Nanobody substitutions against MbtH

A tryptophan on a strand of the bacterial protein MbtH offers its broad ring to a binder, in a site that also takes in a helix and several loops. The binder here is a 125-residue nanobody. All structures are computed, and each outcome reflects a prediction about the interface rather than a measured affinity.

Target sequence: MFDDDQATYVVVVNHEEQYSIWPAHRELPAGWRSDGTTGTRNECLDHIEQVWIDMRPLSLRRRMADAA

Starting nanobody: QVQLVESGGGSVQAGGSLRLSCAASGSTLRDYAVGWFRQAPGKEREGVAALLPRMRATYYANSVKGRFTVSLDNAKNTVYLQMNSLKPEDTALYYCAASDFLFSEVLSPSVYNYWGQGTQVTVSA

Predicted structure:
């Protein structure tokens, strides 16, 4: 439901430090873990905006740091 | 529930331009991953461009970088694909898609759960 603003979501993150949201009642998809943040859709998106600064996959970021 | 309706397809000569539109109803696309995909006959559906409006991020397939631009008009709840310098290999059925949950791999069709019916783009040599 796109516009159920009472629904609860969890912020999830994968091993590449990329972010998504997920319905709080559903089993997490493979490869994703909770980052500890729950709330409304908007609260979860606000959190992602604050923490997902460098949107490059982690593996790329590490390769570039190793080359420096 | 979101419903997506594409428009703006048609026939053009190589080198020409078209702008595709995808009007959404039922929800505001600002909070979603939004993508454009295309499928030529006998080929798999492939990602062309995508947008994460809240994160102000855009993504493009290498084959269209510099020629195509994706954008969102929040007031009209409509996403656009501006296609310039069109080539015959751009000929395909173009789809708009939205994802309410997954924001990684946004050029992959597998992350999208809402799809339009498509609009045909045909580019003559």
């Amino acid at each position: 439901m796109f516009d159920d603003d009472q629904a609860t979501y969890v912020v999830v993150v994968n091993h590449e430090e990329q972010y998504s949201i997920w319905p709080a009642h559903r089993e997490l998809p493979a490869g994703w873990r909770s980052d500890g943040t729950t709330g409304t859709r908007n609260e979860c998106l606000d959190h992602i905006e604050q923490v997902w600064i460098d949107m490059r996959p982690l593996s790329l970021r590490r390769r570039m740091a190793d080359a420096a | 529930q979101v419903q997506l309706v594409e428009s703006g397809g048609g026939s053009v000569q190589a080198g020409g331009s078209l702008r595709l539109s995808c009007a959404a109803s039922g929800s505001t696309l600002r909070d979603y991953a939004v993508g454009w995909f295309r499928q030529a006959p006998g080929k798999e559906r492939e990602g062309v461009a995508a947008l994460l409006p809240r994160m102000r991020a855009t993504y493009y397939a290498n084959s269209v970088k510099g020629r195509f631009t994706v954008s969102l008009d929040n007031a009209k709840n409509t996403v656009y694909l501006q296609m310039n310098s069109l080539k015959p290999e751009d000929t395909a059925l173009y789809y708009c898609a939205a994802s309410d949950f997954l924001f990684s791999e946004v050029l992959s069709p597998s992350v999208y759960n809402y799809w339009g019916q498509g609009t045909q783009v045909t580019v003559s040599a």

Numbering runs sequentially along each chain, not by an antibody scheme. Every substitution is in the nanobody, and each trial is compared with the working design, the best one so far.

1. Q: S27 in CDR1 makes no consistent contact with the target. What does S27D do? A: Predicted affinity decreases, so the serine stays. The aspartate finds no partner either, while L102 loses target W32 and F103 loses target I48. A negative charge may be unwelcome near the target's acidic N-terminus, though no direct contact shows this.

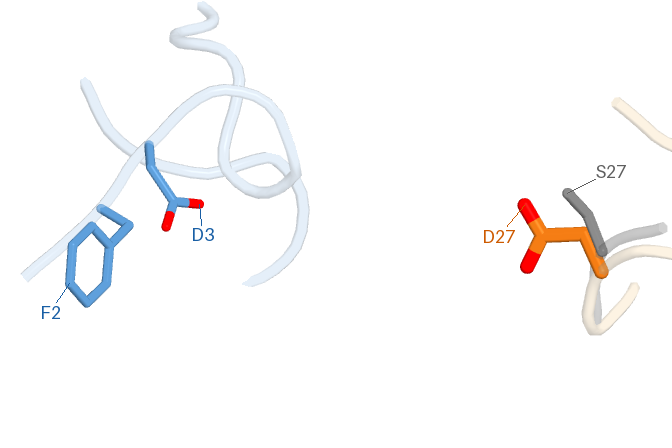
S27D near target F2 and D3, with the old side chain in gray, the new one in orange and target residues in blue. Dashes in these pictures mark polar contacts in a single prediction; the text counts only contacts that most of the models share.

2. Q: D31 in CDR1 lies against target L45 and hydrogen-bonds through its backbone to target R41, while S104 in CDR3 touches target Q18 and W32. How do D31P and S104R fare together? A: The modelled interaction gets much weaker, and neither is kept. The nanobody settles differently, with P31 against target F2 and R104 only grazing target W32. Hydrogen bonds from R54, D100 and F101 disappear. Either substitution could be responsible.

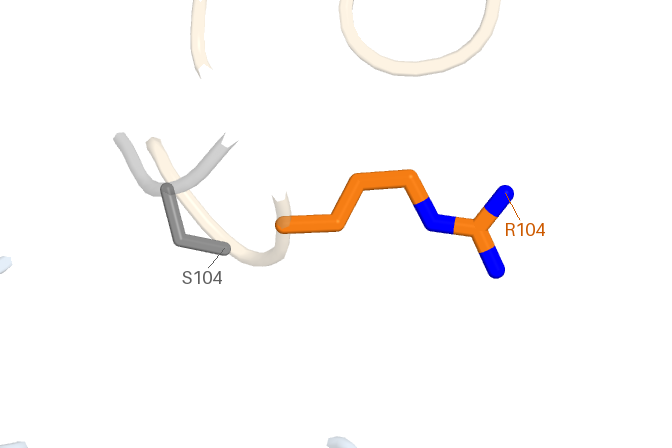
S104R, with the old binder laid onto the new pose and no target residue close enough to draw.

3. Q: What happens when D31Y alone replaces the aspartate beside target R41 and L45? A: It is predicted to destabilize the complex greatly, and D31 stays. No reliable binding arrangement emerges, so new contacts cannot be read. The large ring may not fit against the target helix.

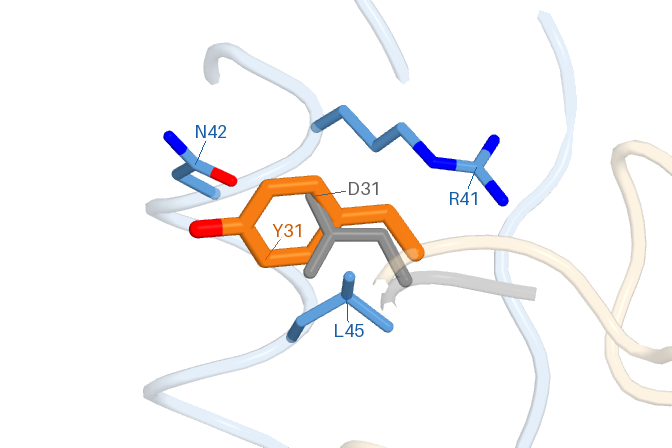
D31Y with target R41, N42 and L45.

4. Q: What does S27K make of the unengaged serine in CDR1? A: Predicted affinity is essentially unchanged, and the working design keeps S27. The lysine forms no lasting contact, so its charge apparently has nothing to pair with in this model.

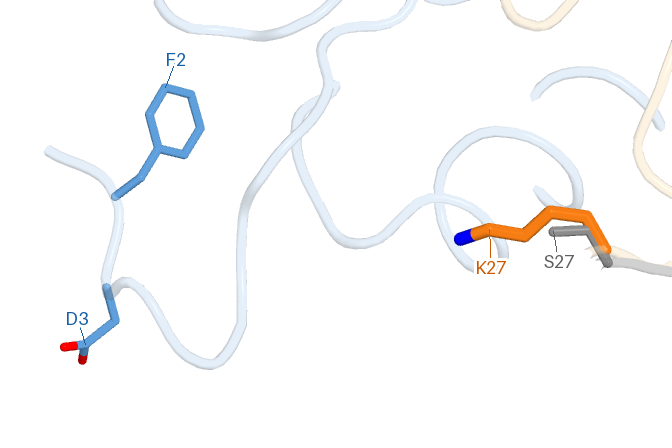
S27K near target F2 and D3.

5. Q: D31 meets target R41 and L45, and L52 in CDR2 rests on target W52. What follows from D31T with L52R? A: Predicted affinity decreases sharply, and both are discarded. The model cannot place the nanobody with confidence. Putting a long, charged side chain in place of a hydrophobic one may be costly, but its effect cannot be separated from the threonine's.

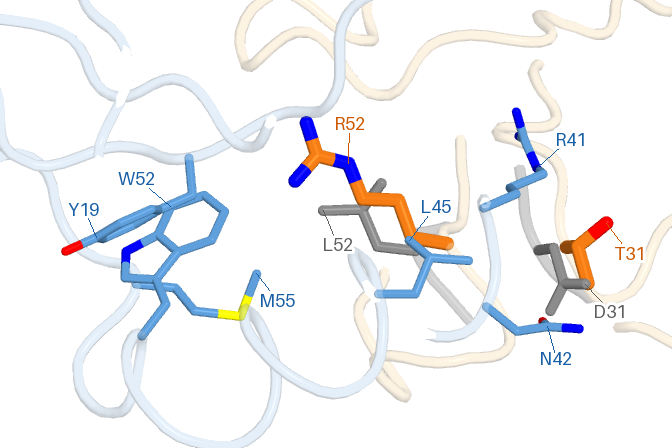
D31T and L52R with target Y19, R41, N42, L45, W52 and M55.

6. Q: F101 in CDR3 nestles against target Y9, W22 and P23, and shares a backbone hydrogen bond with target I21. What is the effect of F101G? A: The modelled interaction gets far weaker, so F101 remains. Glycine keeps the bond to target I21 and adds one to target S20, but the ring's contacts vanish. Backbone pairing apparently cannot make up for the uncovered hydrophobic surface, and extra loop flexibility may add to the cost.

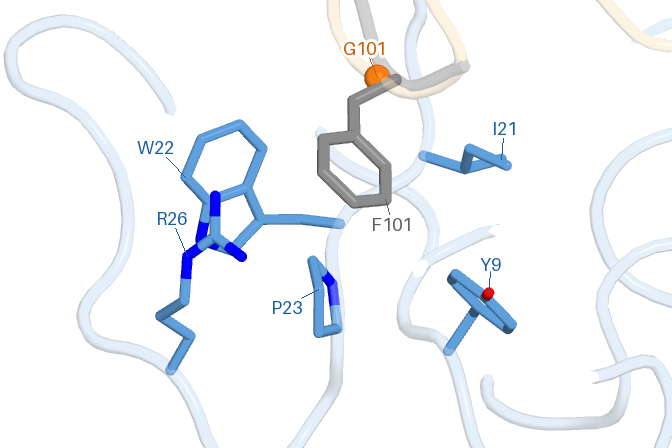
F101G with target Y9, I21, W22, P23 and R26.

7. Q: In CDR3, the backbone of D100 bonds to target R41, S104 touches target Q18 and W32, and Y114 has no regular partner. How does the set D100A, S104A and Y114L perform? A: It is predicted to stabilize the complex, and all three enter the working design. Both alanines preserve the old contacts, and A100 and L114 now meet target F2. Y32 hydrogen-bonds to target D3, which F101 also touches. Nonpolar side chains probably help gather the target's N-terminus into the interface, although no single substitution can be credited.

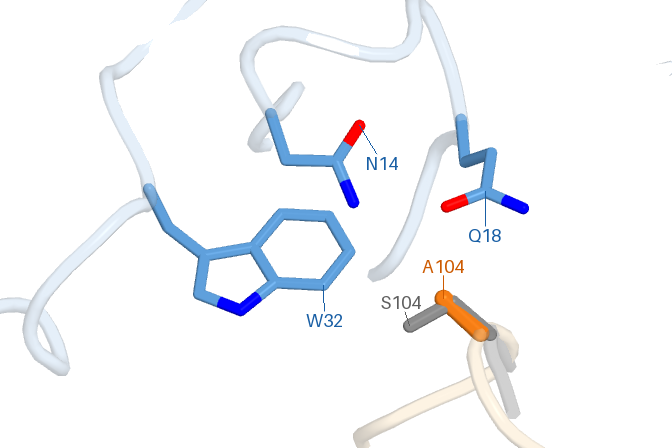
S104A with target N14, Q18 and W32.

8. Q: The nanobody's M55 in CDR2 touches target I48 and M55. F101 covers the target patch around W22, and F103 contacts target S20, I21, L45 and I48. What comes of M55Y, F101I and F103Q? A: Predicted affinity decreases greatly, and none is carried forward. No dependable model of the complex results. Removing both CDR3 rings, one for a polar amide, plausibly strips the hydrophobic center of the interface, but the individual effects are unknown.

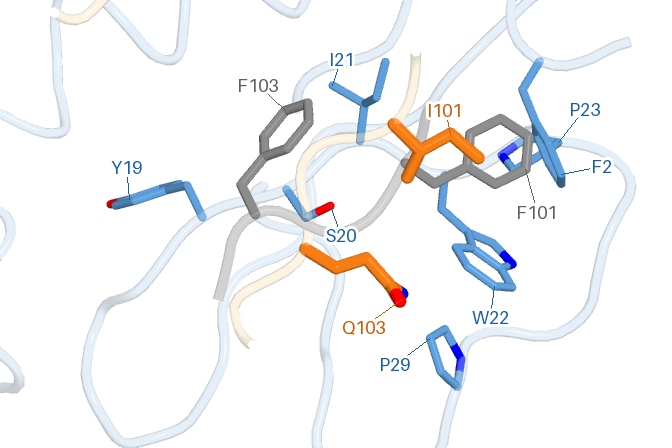
F101I and F103Q with target F2, Y19, S20, I21, W22, P23 and P29.

9. Q: With the nanobody's M55 against target I48 and M55, and L102 against target W22 and W32, what do M55R and L102I do? A: The modelled interaction gets stronger, and the working design takes both. R55 lies along target E49 and M55 and hydrogen-bonds to the backbone of target W52, although L52 loses touch with that tryptophan. I102 meets the same rings as leucine did. The added hydrogen bond may help, but the substitutions are not tested separately.

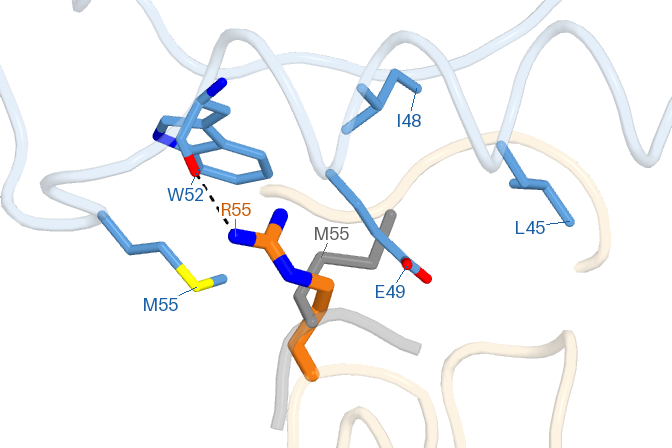
M55R with target L45, I48, E49, W52 and M55.

10. Q: S27 now brushes target D3, and I102 sits against target W22 and W32. Where do S27N and the reversion I102L lead? A: Predicted affinity holds about level, so the working design is unchanged. N27 hydrogen-bonds to target D3, and L102 retains both tryptophans. Either aliphatic side chain seems to suit those rings, unless opposing effects of the two substitutions cancel.

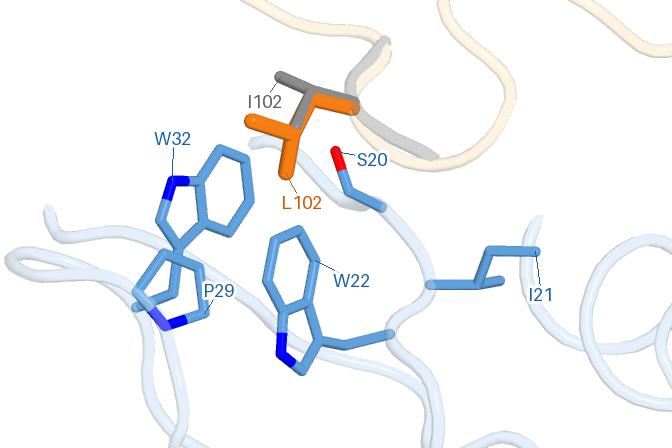
I102L with target S20, I21, W22, P29 and W32.

11. Q: What does S27K do in the present working design, where the serine just reaches target D3? A: Predicted affinity increases, and K27 is adopted. The lysine forms salt bridges with target D3 and D5, while V2 and Y32 pick up target F2. The same substitution was neutral in trial 4. The intervening changes have probably brought the acidic N-terminus within its reach.

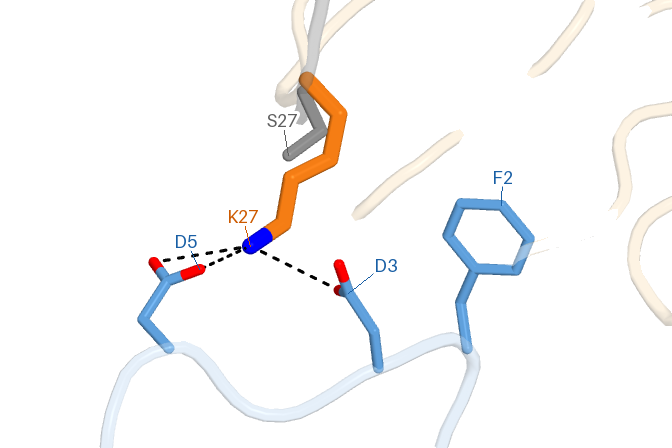
S27K with target F2, D3 and D5.

12. Q: F101 touches target D3, Y9, I21, W22 and P23. How does F101V compare? A: The modelled interaction gets weaker, and phenylalanine is retained. Valine keeps the backbone bond and the contacts with target I21 and W22, and gains target F2, but misses target D3, Y9 and P23. K27 also loses its salt bridge to target D3. As with glycine, the residue seems too small to span the patch.

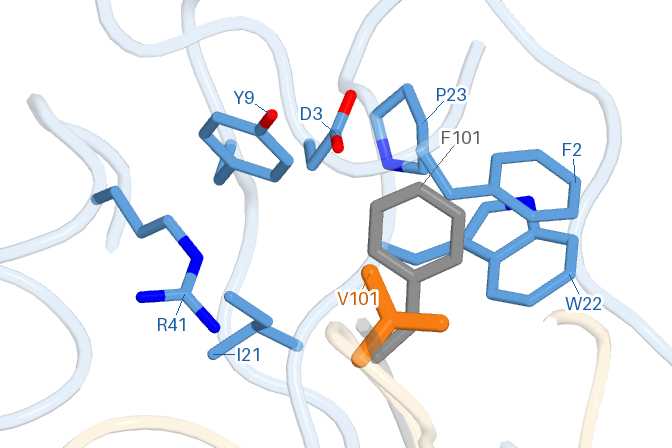
F101V with target F2, D3, Y9, I21, W22, P23 and R41.

13. Q: S99 in CDR3 only skims target F2. What is the result of S99A? A: The complex is predicted to be about as stable as before, and S99 stays. Alanine makes the same glancing contact, suggesting that the hydroxyl contributes little.

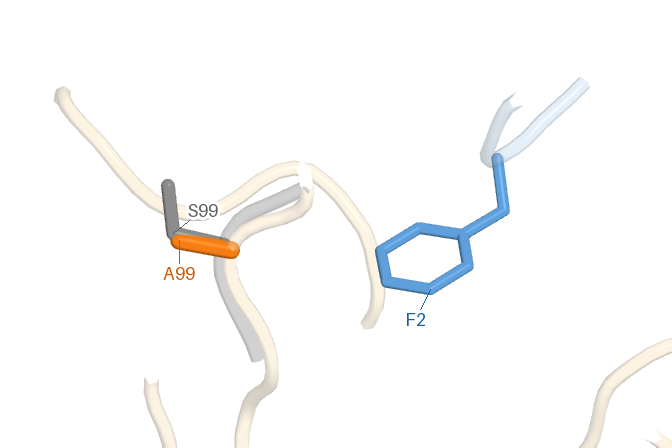
S99A with target F2.

14. Q: R55 touches target E49 and M55 and bonds to the backbone of target W52. What about R55Y? A: The modelled interaction is of similar strength, so R55 remains. Tyrosine bonds instead to the backbone of target L45 and lies against target I48, E49 and M55, while L52 regains target W52. A positive charge therefore seems unnecessary here, since either large side chain can supply surface contact and a hydrogen bond.

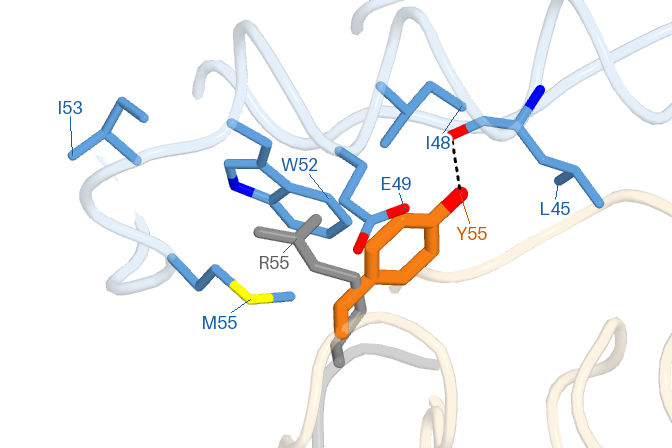
R55Y with target L45, I48, E49, W52, I53 and M55.

15. Q: K27 pairs with target D3 and D5, while N113 in CDR3 touches target F2 and hydrogen-bonds to its backbone. What do K27F and N113T bring? A: Together they are predicted to destabilize the complex, and both are dropped. F27 rests against target F2 and D3 without salt bridges, and T113 hardly reaches target F2. The lost polar links probably outweigh the new ring contact, though the share of each substitution is unclear.

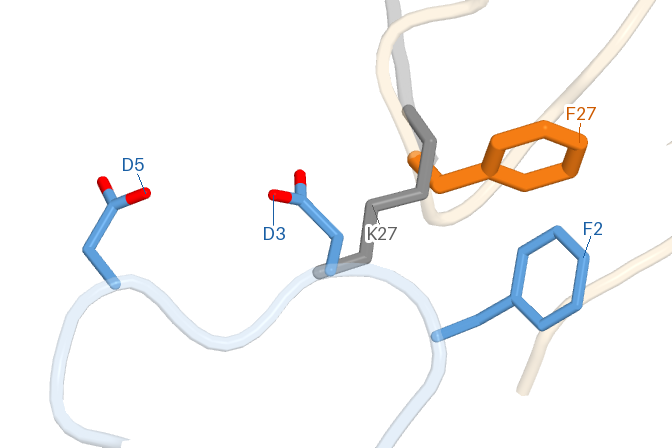
K27F with target F2, D3 and D5.

16. Q: Y32 in CDR1 contacts target F2, D3 and R41, R55 bonds to the backbone of target W52, and F101 covers the target patch around W22. How do Y32D, R55L and F101D fare? A: Predicted affinity decreases steeply, leaving the working design as it is. The model finds no trustworthy placement. Replacing two rings with acids near target D3 could both remove packing and add repulsion, and the leucine's part cannot be isolated.

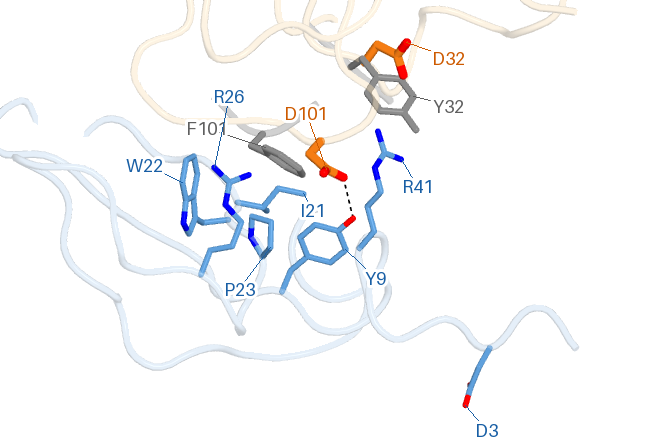
F101D and Y32D with target D3, Y9, I21, W22, P23, R26 and R41.

17. Q: D31 now engages only target R41, through its backbone. What does D31P do by itself? A: There is no appreciable change in predicted affinity, and D31 is kept. Proline rests against target R41 without the hydrogen bond, and K27 touches target D3 without a salt bridge. The aspartate thus appears dispensable. This casts suspicion on S104R in trial 2, although the surrounding design has since changed.

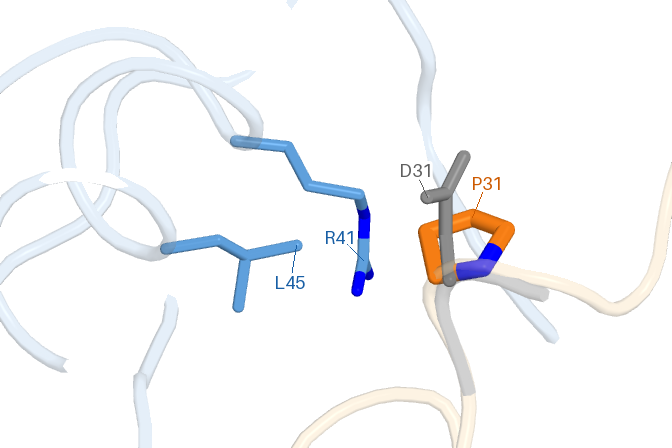
D31P with target R41 and L45.

18. Q: A100 touches target F2 and bonds through its backbone to target R41. What happens with A100R? A: The modelled interaction gets much weaker, so alanine stays. The nanobody moves on the target, and R100 makes only faint contact with target R41. V2 and Y32 lose target F2, and Y32 loses its bond to target D3. A long, positive side chain probably crowds this spot and repels target R41.

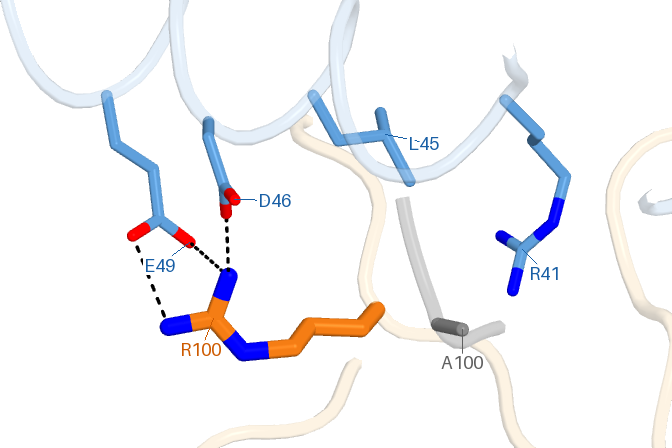
A100R with target R41, L45, D46 and E49, the old binder laid onto the new pose.

The best design overall comes from trial 11 and carries S27K, M55R, D100A, L102I, S104A and Y114L. Its interface is modelled with confidence, and its predicted affinity is far above the starting nanobody's.

Final nanobody: QVQLVESGGGSVQAGGSLRLSCAASGKTLRDYAVGWFRQAPGKEREGVAALLPRRRATYYANSVKGRFTVSLDNAKNTVYLQMNSLKPEDTALYYCAASAFIFAEVLSPSVYNLWGQGTQVTVSA

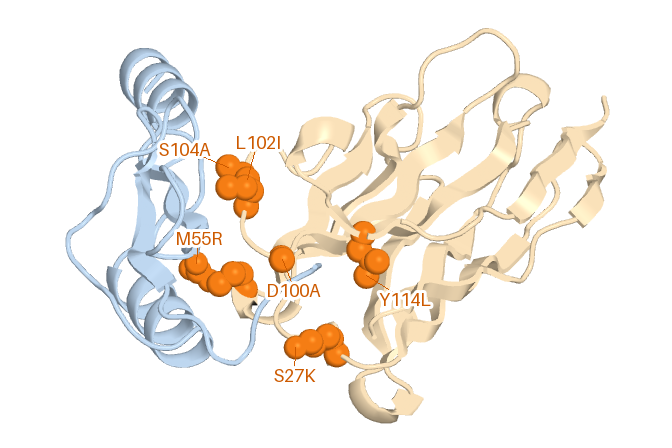
The whole final complex, with the target pale blue, the binder pale orange and side chains that differ from the start as orange spheres.

For this target, the predictions favor a hydrophobic CDR3 whose backbone pairs with the strand at target I21. Position 101 does best with phenylalanine spanning target Y9, W22 and P23. Leucine or isoleucine at 102 covers target W22 and W32, and F103 reaches target L45 and I48, though it is never varied alone.

At the target's N-terminus, the favored design surrounds F2 with Y32, A100, N113 and L114, and offers lysine at 27 to D3 and D5 once they are within reach. Along the helix, the unvaried R54 forms salt bridges with target D46 and E49, and position 55 accepts arginine or tyrosine as a large hydrogen-bond donor.

The predictions argue against shrinking F101, an acid at 27, tyrosine at 31 and arginine at 100. With less certainty, since these come only in combinations, they also disfavor arginine at 52 or 104 and polar replacements for the rings at 32 and 103.